# An antibody Fv against the PDZ domain of APBA1

The target is a PDZ domain from human amyloid-beta A4 precursor protein-binding family A member 1 (APBA1). The site spans a helix, the neighbouring strands and the loops beside them.

Target sequence: TVLIRRPDLRYQLGFSVQNGIICSLMRGGIAERGGVRVGHRIIEINGQSVVATPHEKIVHILSNAVGEIHMKTMPA

Starting antibody Fv: VH: QVQLQQSGDDLVKPGASVKLSCKASGYTFTYFAMDWIKQRPGQGLEWIGRIIPDKGLTYYNEIFKGKATLTVDISSSTAYIQLSSLSSEDSAVYFCARFELVNHSLDYWGQGTSVTVSS VL: DIQMTQSPASLSASVGETVTITCRTSGDIEYALAWYQQKQGKSPQLLVYNAVNLADGVPSRFSGSGSVTQYTLKISSLQPEDFGNYYCQHNYPSTGTFGGGTKVEIK

Binder residues carry H: for the heavy chain or L: for the light chain, target residues have no prefix, and numbering is sequential along each chain. All structures and changes in binding here are computed, not measured. Each mutant is built on the baseline, the best design so far, and compared with it.

## Heavy-chain loops at the strand and helix

Q: In CDR-H3, H:Asn103 rests on Ser16 and hydrogen-bonds to the Val17 backbone. In CDR-L3, L:Pro93 touches Arg10. Does the mutant with H:Asn103→Ile and L:Pro93→Met bind more tightly than the baseline in the model?

A: No, predicted binding is far weaker, and no reliable bound structure emerges. Isoleucine has no side-chain group to bond with the backbone, and replacing proline may loosen CDR-L3. Either swap could be responsible, and neither is kept.

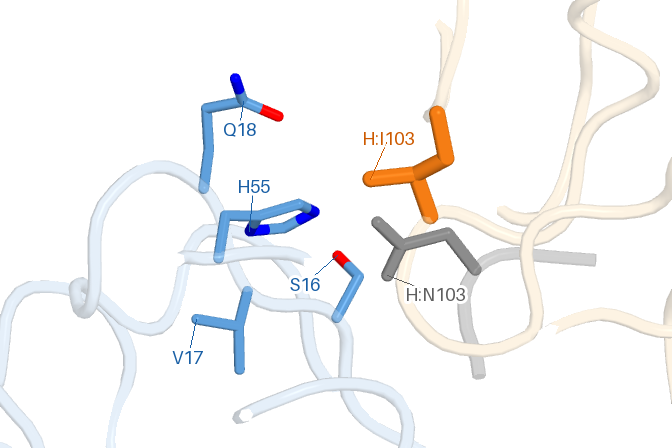
H:Asn103→Ile, with the old side chain gray, the new one orange, and target residues Ser16, Val17, Gln18 and His55 blue. Throughout, dashed lines are the polar contacts of just the one model drawn; the description keeps to bonds found in a majority of the models.

Q: H:Phe32, in CDR-H1, lies against Glu56 on the helix. Is the H:Phe32→Leu mutant predicted to be a better binder than the baseline?

A: No, it is a poorer predicted binder and is dropped. Leucine touches Glu56 and Val59, H:Tyr27 and H:Arg98 reach Glu56, and the H:Tyr31 backbone bonds to His60. However, H:Thr28 loses its hydrogen bond to Glu56, H:Val102 leaves Ser63, and H:Asn103 leaves Ser16. These losses may outweigh the gains.

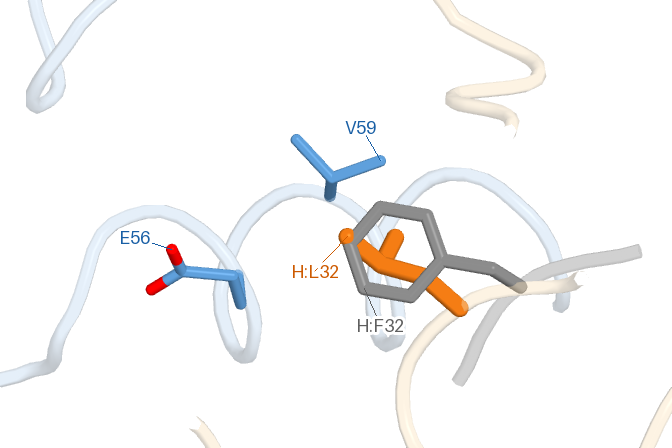
H:Phe32→Leu beside target residues Glu56 and Val59.

Q: H:Asn103→Asp alters the residue that touches Ser16 and bonds to the Val17 backbone. How does this mutant fare against the baseline?

A: It fares far worse in the prediction, with no convincing placement on the target, so asparagine stays. Aspartate has nearly the same shape but is charged and cannot donate a side-chain hydrogen bond. Isoleucine cannot donate one either, which suggests that this strand needs a donor.

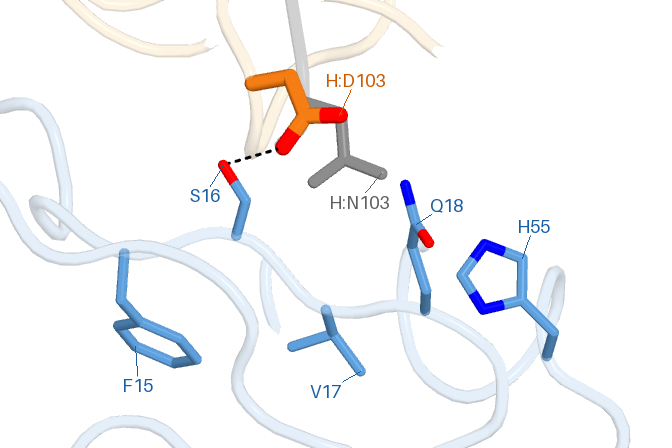
H:Asn103→Asp with target residues Phe15 to Gln18 and His55.

## The light chain around Met26 and Gln18

Q: L:Tyr31, in CDR-L1, leans on Met26, and the framework residue L:Tyr49 hydrogen-bonds to Gln18. Do L:Tyr31→Val and L:Tyr49→Leu tighten predicted binding over the baseline?

A: No, computed binding is far weaker, and both swaps are discarded. The model finds no dependable complex. Smaller aliphatic side chains probably cover less of the target and cannot bond to Gln18, but the two effects are not separated.

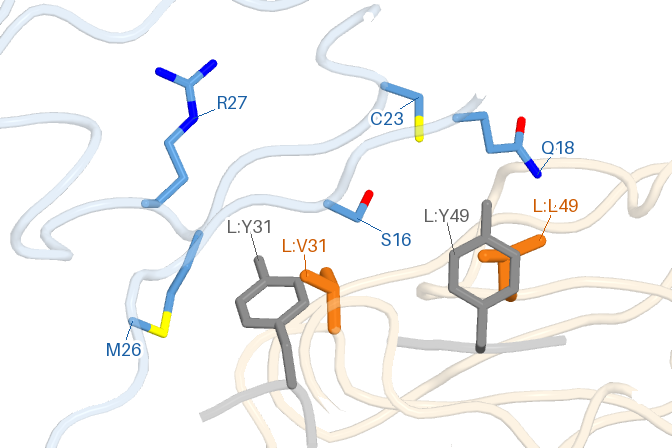
L:Tyr31→Val and L:Tyr49→Leu with target residues Ser16, Gln18, Cys23, Met26 and Arg27.

Q: L:Glu30, in CDR-L1, touches Met26 and bonds through its backbone to Gln12. Does L:Glu30→Tyr make a better predicted binder than the baseline?

A: No, it makes a far poorer one in the model, and glutamate stays. The bound arrangement is too uncertain to supply an explanation. A bulky ring may fit badly beside the target's loops, or the lost charge may matter.

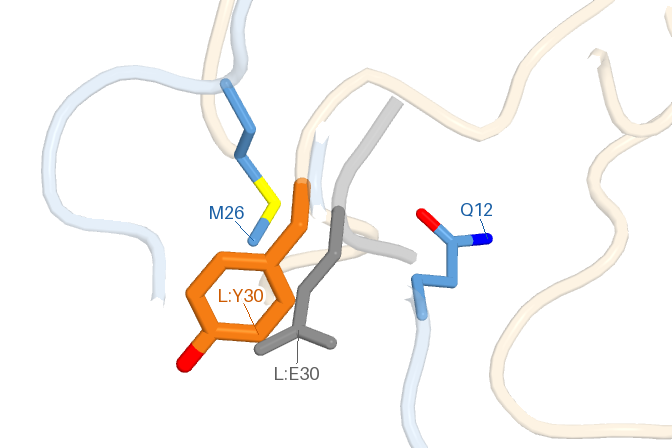
L:Glu30→Tyr beside target residues Gln12 and Met26.

Q: L:Ala32, in CDR-L1, only grazes Gln12, while L:Tyr49 bonds to Gln18. How does the mutant with L:Ala32→Lys and L:Tyr49→Arg fare against the baseline?

A: It is predicted to fare far worse and is set aside. No trustworthy binding mode appears. Two long, positive side chains may crowd the interface or bury charge without a partner, though neither can be blamed alone.

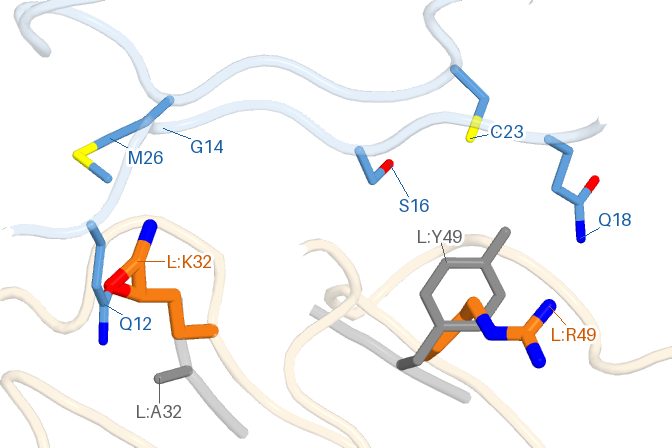
L:Ala32→Lys and L:Tyr49→Arg with target residues including Gln12, Ser16, Gln18 and Met26.

Q: In CDR-L2, L:Val52 brushes Ser24, and L:Asn53 hydrogen-bonds to Ser16 and Ser24. With L:Val52→Thr and L:Asn53→Tyr, is modelled binding tighter than the baseline's?

A: No, it is predicted to be far weaker, with no well-defined complex, so the starting design remains the baseline. Threonine is about the size of valine, making tyrosine the likelier suspect: it may be too large to sit against the serines. The pair does not prove this.

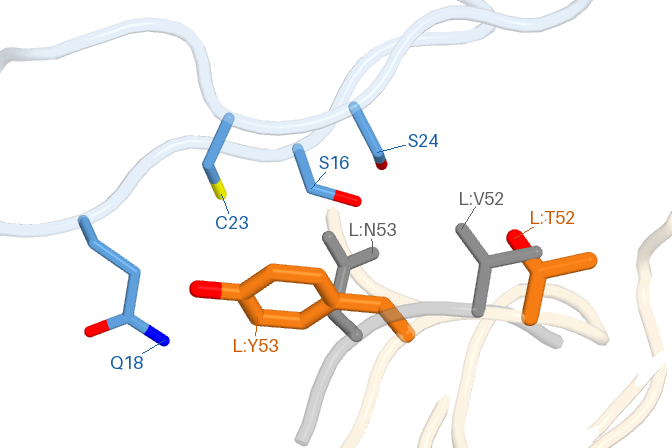
L:Val52→Thr and L:Asn53→Tyr with target residues Ser16, Gln18, Cys23 and Ser24.

## The heavy chain along the helix

Q: H:Phe32 contacts Glu56, and H:Glu100, in CDR-H3, contacts Val59. Is the mutant with H:Phe32→Leu and H:Glu100→Asp a better predicted binder than the baseline?

A: Yes, it is computed to be the better binder, and both swaps enter the baseline. Leucine touches Glu56 and Val59, while aspartate keeps the Val59 contact and hydrogen-bonds to His55. Glu56 gains a salt bridge with H:Arg98 and contact with H:Tyr27, but loses its bond to H:Thr28. H:Asn103 again leaves Ser16.

Since leucine alone is unfavorable, aspartate makes the difference in that background. Its shorter side chain may let the charged groups settle better around the helix. Whether it would help without leucine is not isolated.

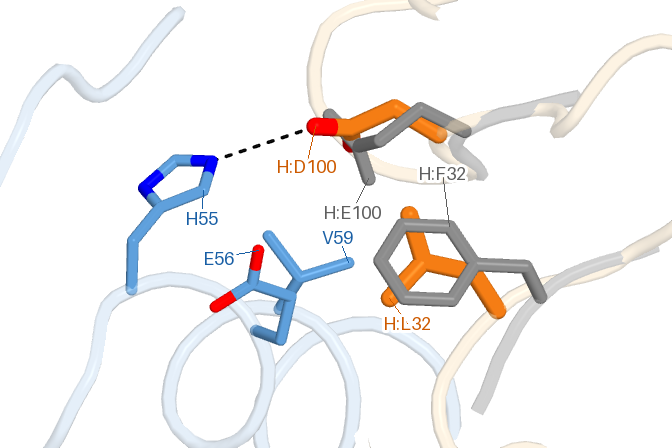
H:Phe32→Leu and H:Glu100→Asp with target residues His55, Glu56 and Val59.

Q: H:Asp54, in CDR-H2, makes only glancing contact with His60 and Asn64. How does H:Asp54→Leu fare against the baseline?

A: It fares about equally in the prediction and is not adopted. Leucine just reaches His60, and the neighbouring H:Lys55 loses its hydrogen bond to Asn64. This edge of the interface seems to contribute little.

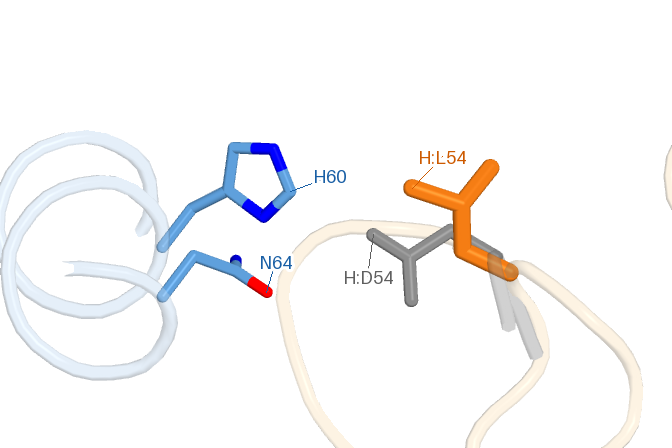
H:Asp54→Leu beside target residues His60 and Asn64.

## The target's first loop and adjoining strands

Q: H:Leu32 touches Glu56 and Val59. L:Tyr92, in CDR-L3, lies against Gln12 and hydrogen-bonds to Arg6 and the Leu9 backbone. Do H:Leu32→Phe and L:Tyr92→Ser give tighter predicted binding than the baseline?

A: No, modelled binding is far weaker, and neither swap is kept. Serine only skims Gln12, apparently too short to reach tyrosine's bonding partners. Phenylalanine still touches Glu56 and Val59, and H:Thr28 bonds to Glu56 again, but the H:Arg98 salt bridge and H:Tyr27 contact disappear. Both regions may contribute to the decline.

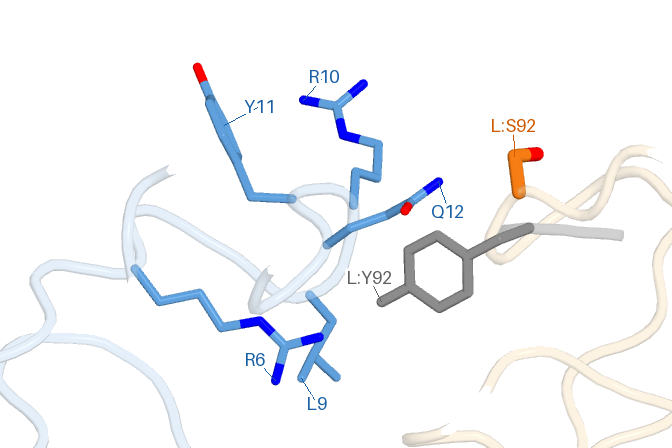
L:Tyr92→Ser with target residues Arg6 and Leu9 to Gln12.

Q: L:Asn50, in CDR-L2, hydrogen-bonds to Ser16. Is the L:Asn50→Gln mutant expected to be a better binder than the baseline?

A: No, they are predicted to be on par, so asparagine stays. The longer amide rests on Ser16 without bonding to it. H:Val102 reaches Leu13 and H:Asn103 regains Ser16, while L:Glu30 leaves Met26. These small changes plausibly cancel.

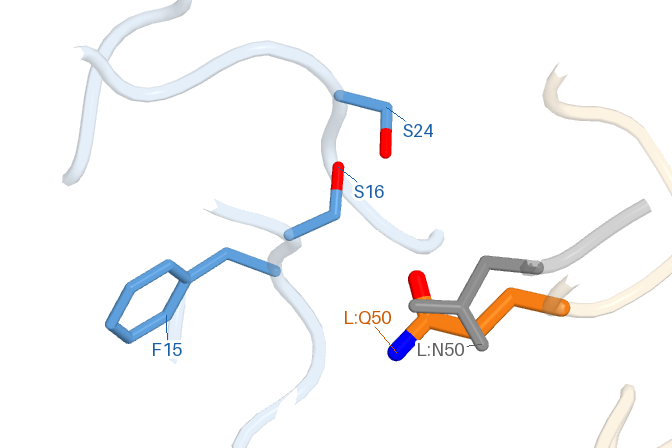
L:Asn50→Gln with target residues Phe15, Ser16 and Ser24.

Q: L:Ala32 grazes Gln12, and L:Asn53 bonds to Ser16 and Ser24. How does the mutant with L:Ala32→Gly and L:Asn53→Gly fare against the baseline?

A: It fares worse in the model and is dropped. The glycines make only faint contact, with Gln12 and Ser24 respectively. The serine bonds vanish, as do those from L:Tyr49 to Gln18 and L:Tyr92 to Arg6, although H:Asn103 and L:Tyr49 now touch Ser16. Lost bonds and more flexible loops are likely causes, with each swap's share unknown.

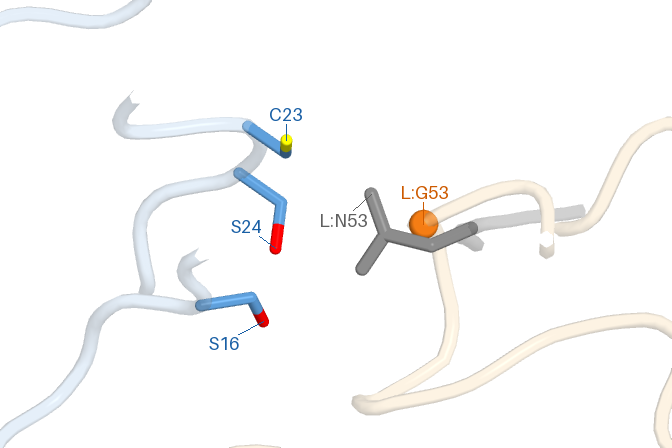
L:Asn53→Gly with target residues Ser16, Cys23 and Ser24.

Q: L:Tyr49→Ser replaces the framework residue that bonds to Gln18. Is this mutant predicted to bind more tightly than the baseline?

A: No, predicted binding is essentially unchanged, and tyrosine stays. Serine has no lasting contact with the target. The bonds from H:Asp100 to His55 and L:Asn53 to Ser16 also go, while packing grows at Leu13 and Ser16. The Gln18 bond thus appears dispensable here. The earlier mutants at this position may suffer from their partner swaps, or from leucine and arginine themselves.

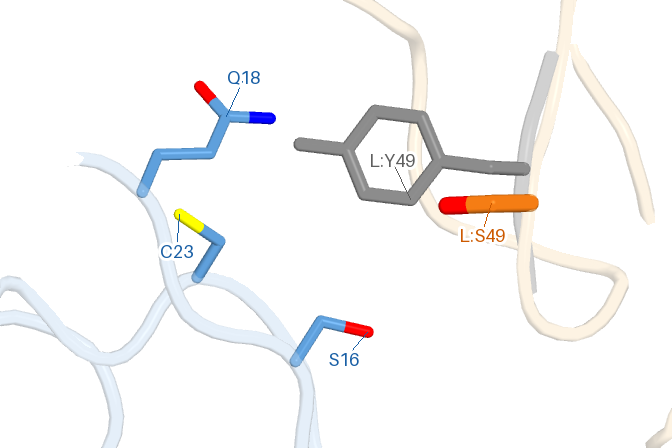
L:Tyr49→Ser with target residues Ser16, Gln18 and Cys23.

## The surface around Gln12

Q: L:Tyr31 rests against Met26. Does L:Tyr31→Trp make a better predicted binder than the baseline?

A: Yes, it is the better binder in the model and becomes the baseline. Tryptophan hydrogen-bonds to Gln12 and spreads over Gly14, Phe15, Ser24, Leu25 and Met26. L:Glu30 now bonds to Gln12 through its side chain instead of its backbone, H:Val102 reaches Leu13, and H:Asn103 regains Ser16. The larger ring system probably fills a surface that tyrosine only partly covers, consistent with the poor showing of the mutant carrying valine here.

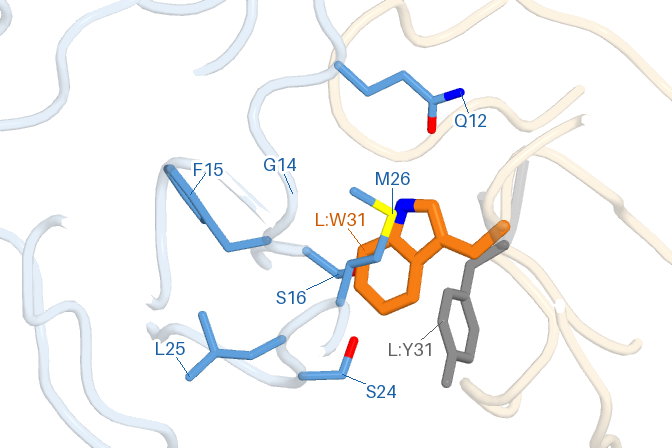
L:Tyr31→Trp with target residues Gln12, Gly14 to Ser16 and Ser24 to Met26.

Q: L:Glu30 now bonds to Gln12 and lies against Gln12 and Met26. How does L:Glu30→Phe fare against the baseline?

A: It is predicted to fare worse, so glutamate is retained. Phenylalanine hardly reaches either residue. H:Val102 leaves Leu13 and Ser63, and H:Asn103 leaves Ser16, though H:His104 gains a bond to Gln12. Together with the tyrosine mutant, this suggests that a flexible polar side chain suits the position better than a ring.

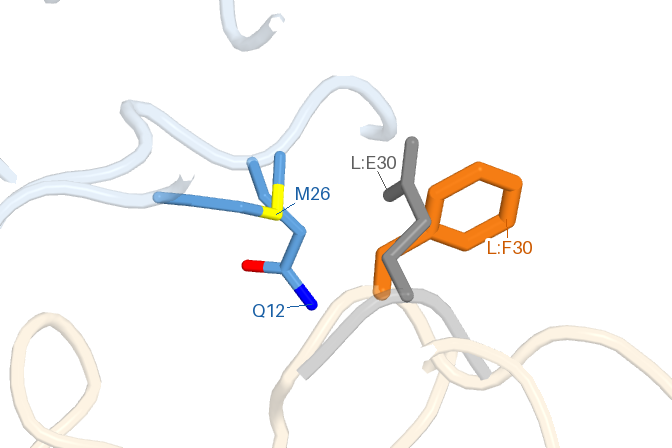
L:Glu30→Phe beside target residues Gln12 and Met26.

Q: H:Asp100 bonds to His55 and touches Val59. L:Tyr92 bonds to Arg6 and the Leu9 backbone and touches Gln12. Do H:Asp100→Glu and L:Tyr92→Phe tighten predicted binding over the baseline?

A: No, computed binding is weaker, and neither swap is kept. Glutamate preserves the His55 bond and Val59 contact, whereas phenylalanine loses tyrosine's bonds and rests on Arg10. CDR-H3 also loses packing at Leu13, Ser16 and Ser63. The missing hydroxyl is a plausible cause, but the earlier comparison favors aspartate over glutamate, so both swaps may count.

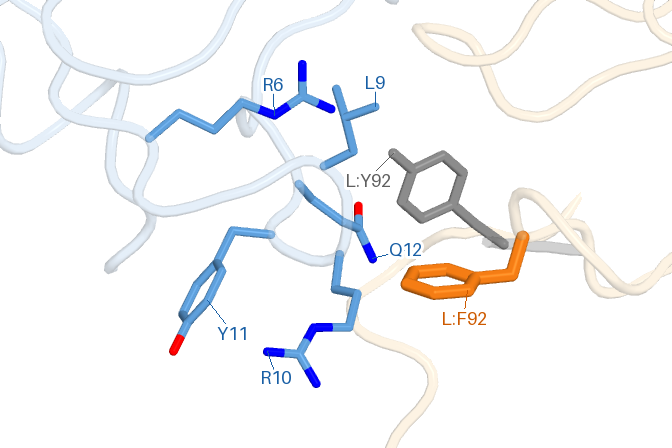
L:Tyr92→Phe with target residues Arg6 and Leu9 to Gln12.

## The whole interface

The best design carries H:Phe32→Leu, H:Glu100→Asp and L:Tyr31→Trp. It is predicted to bind far better than the starting Fv, and its interface is modelled with confidence.

Final sequence: VH: QVQLQQSGDDLVKPGASVKLSCKASGYTFTYLAMDWIKQRPGQGLEWIGRIIPDKGLTYYNEIFKGKATLTVDISSSTAYIQLSSLSSEDSAVYFCARFDLVNHSLDYWGQGTSVTVSS VL: DIQMTQSPASLSASVGETVTITCRTSGDIEWALAWYQQKQGKSPQLLVYNAVNLADGVPSRFSGSGSVTQYTLKISSLQPEDFGNYYCQHNYPSTGTFGGGTKVEIK

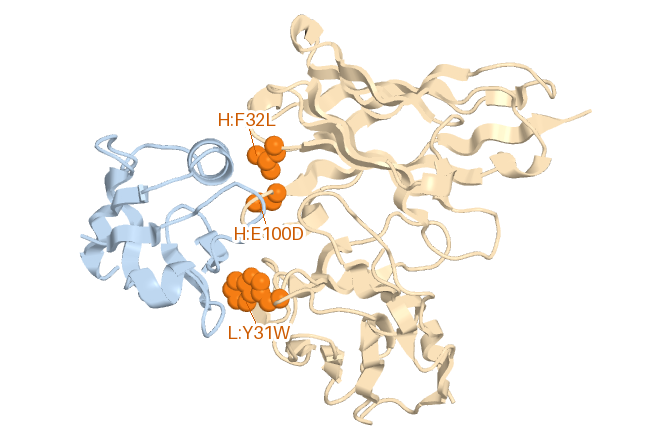
The final complex, with the target pale blue, the binder pale orange and the side chains that differ from the start as orange spheres.

Along the helix, the predictions favor the short acid H:Asp100 together with H:Leu32, in an arrangement where H:Arg98 pairs with Glu56 and H:Val102 meets the hydrophobic Leu13, Val59 and Leu62. At the strands, they favor a neutral hydrogen-bond donor at H:Asn103 and a broad aromatic at L:Trp31. Beside Gln12 they favor the flexible, polar L:Glu30. Paired swaps suggest, less firmly, keeping a small amide at L:Asn53 and a hydroxyl-bearing ring at L:Tyr92.

H:Asp54, L:Tyr49 and L:Asn50 each tolerate the single swap tried, without predicted gain. The predictions disfavor aspartate in place of H:Asn103, aromatic rings in place of L:Glu30, and H:Leu32 alongside glutamate at H:100. They also disfavor the tested pairs of long positive residues or glycines on the light-chain face.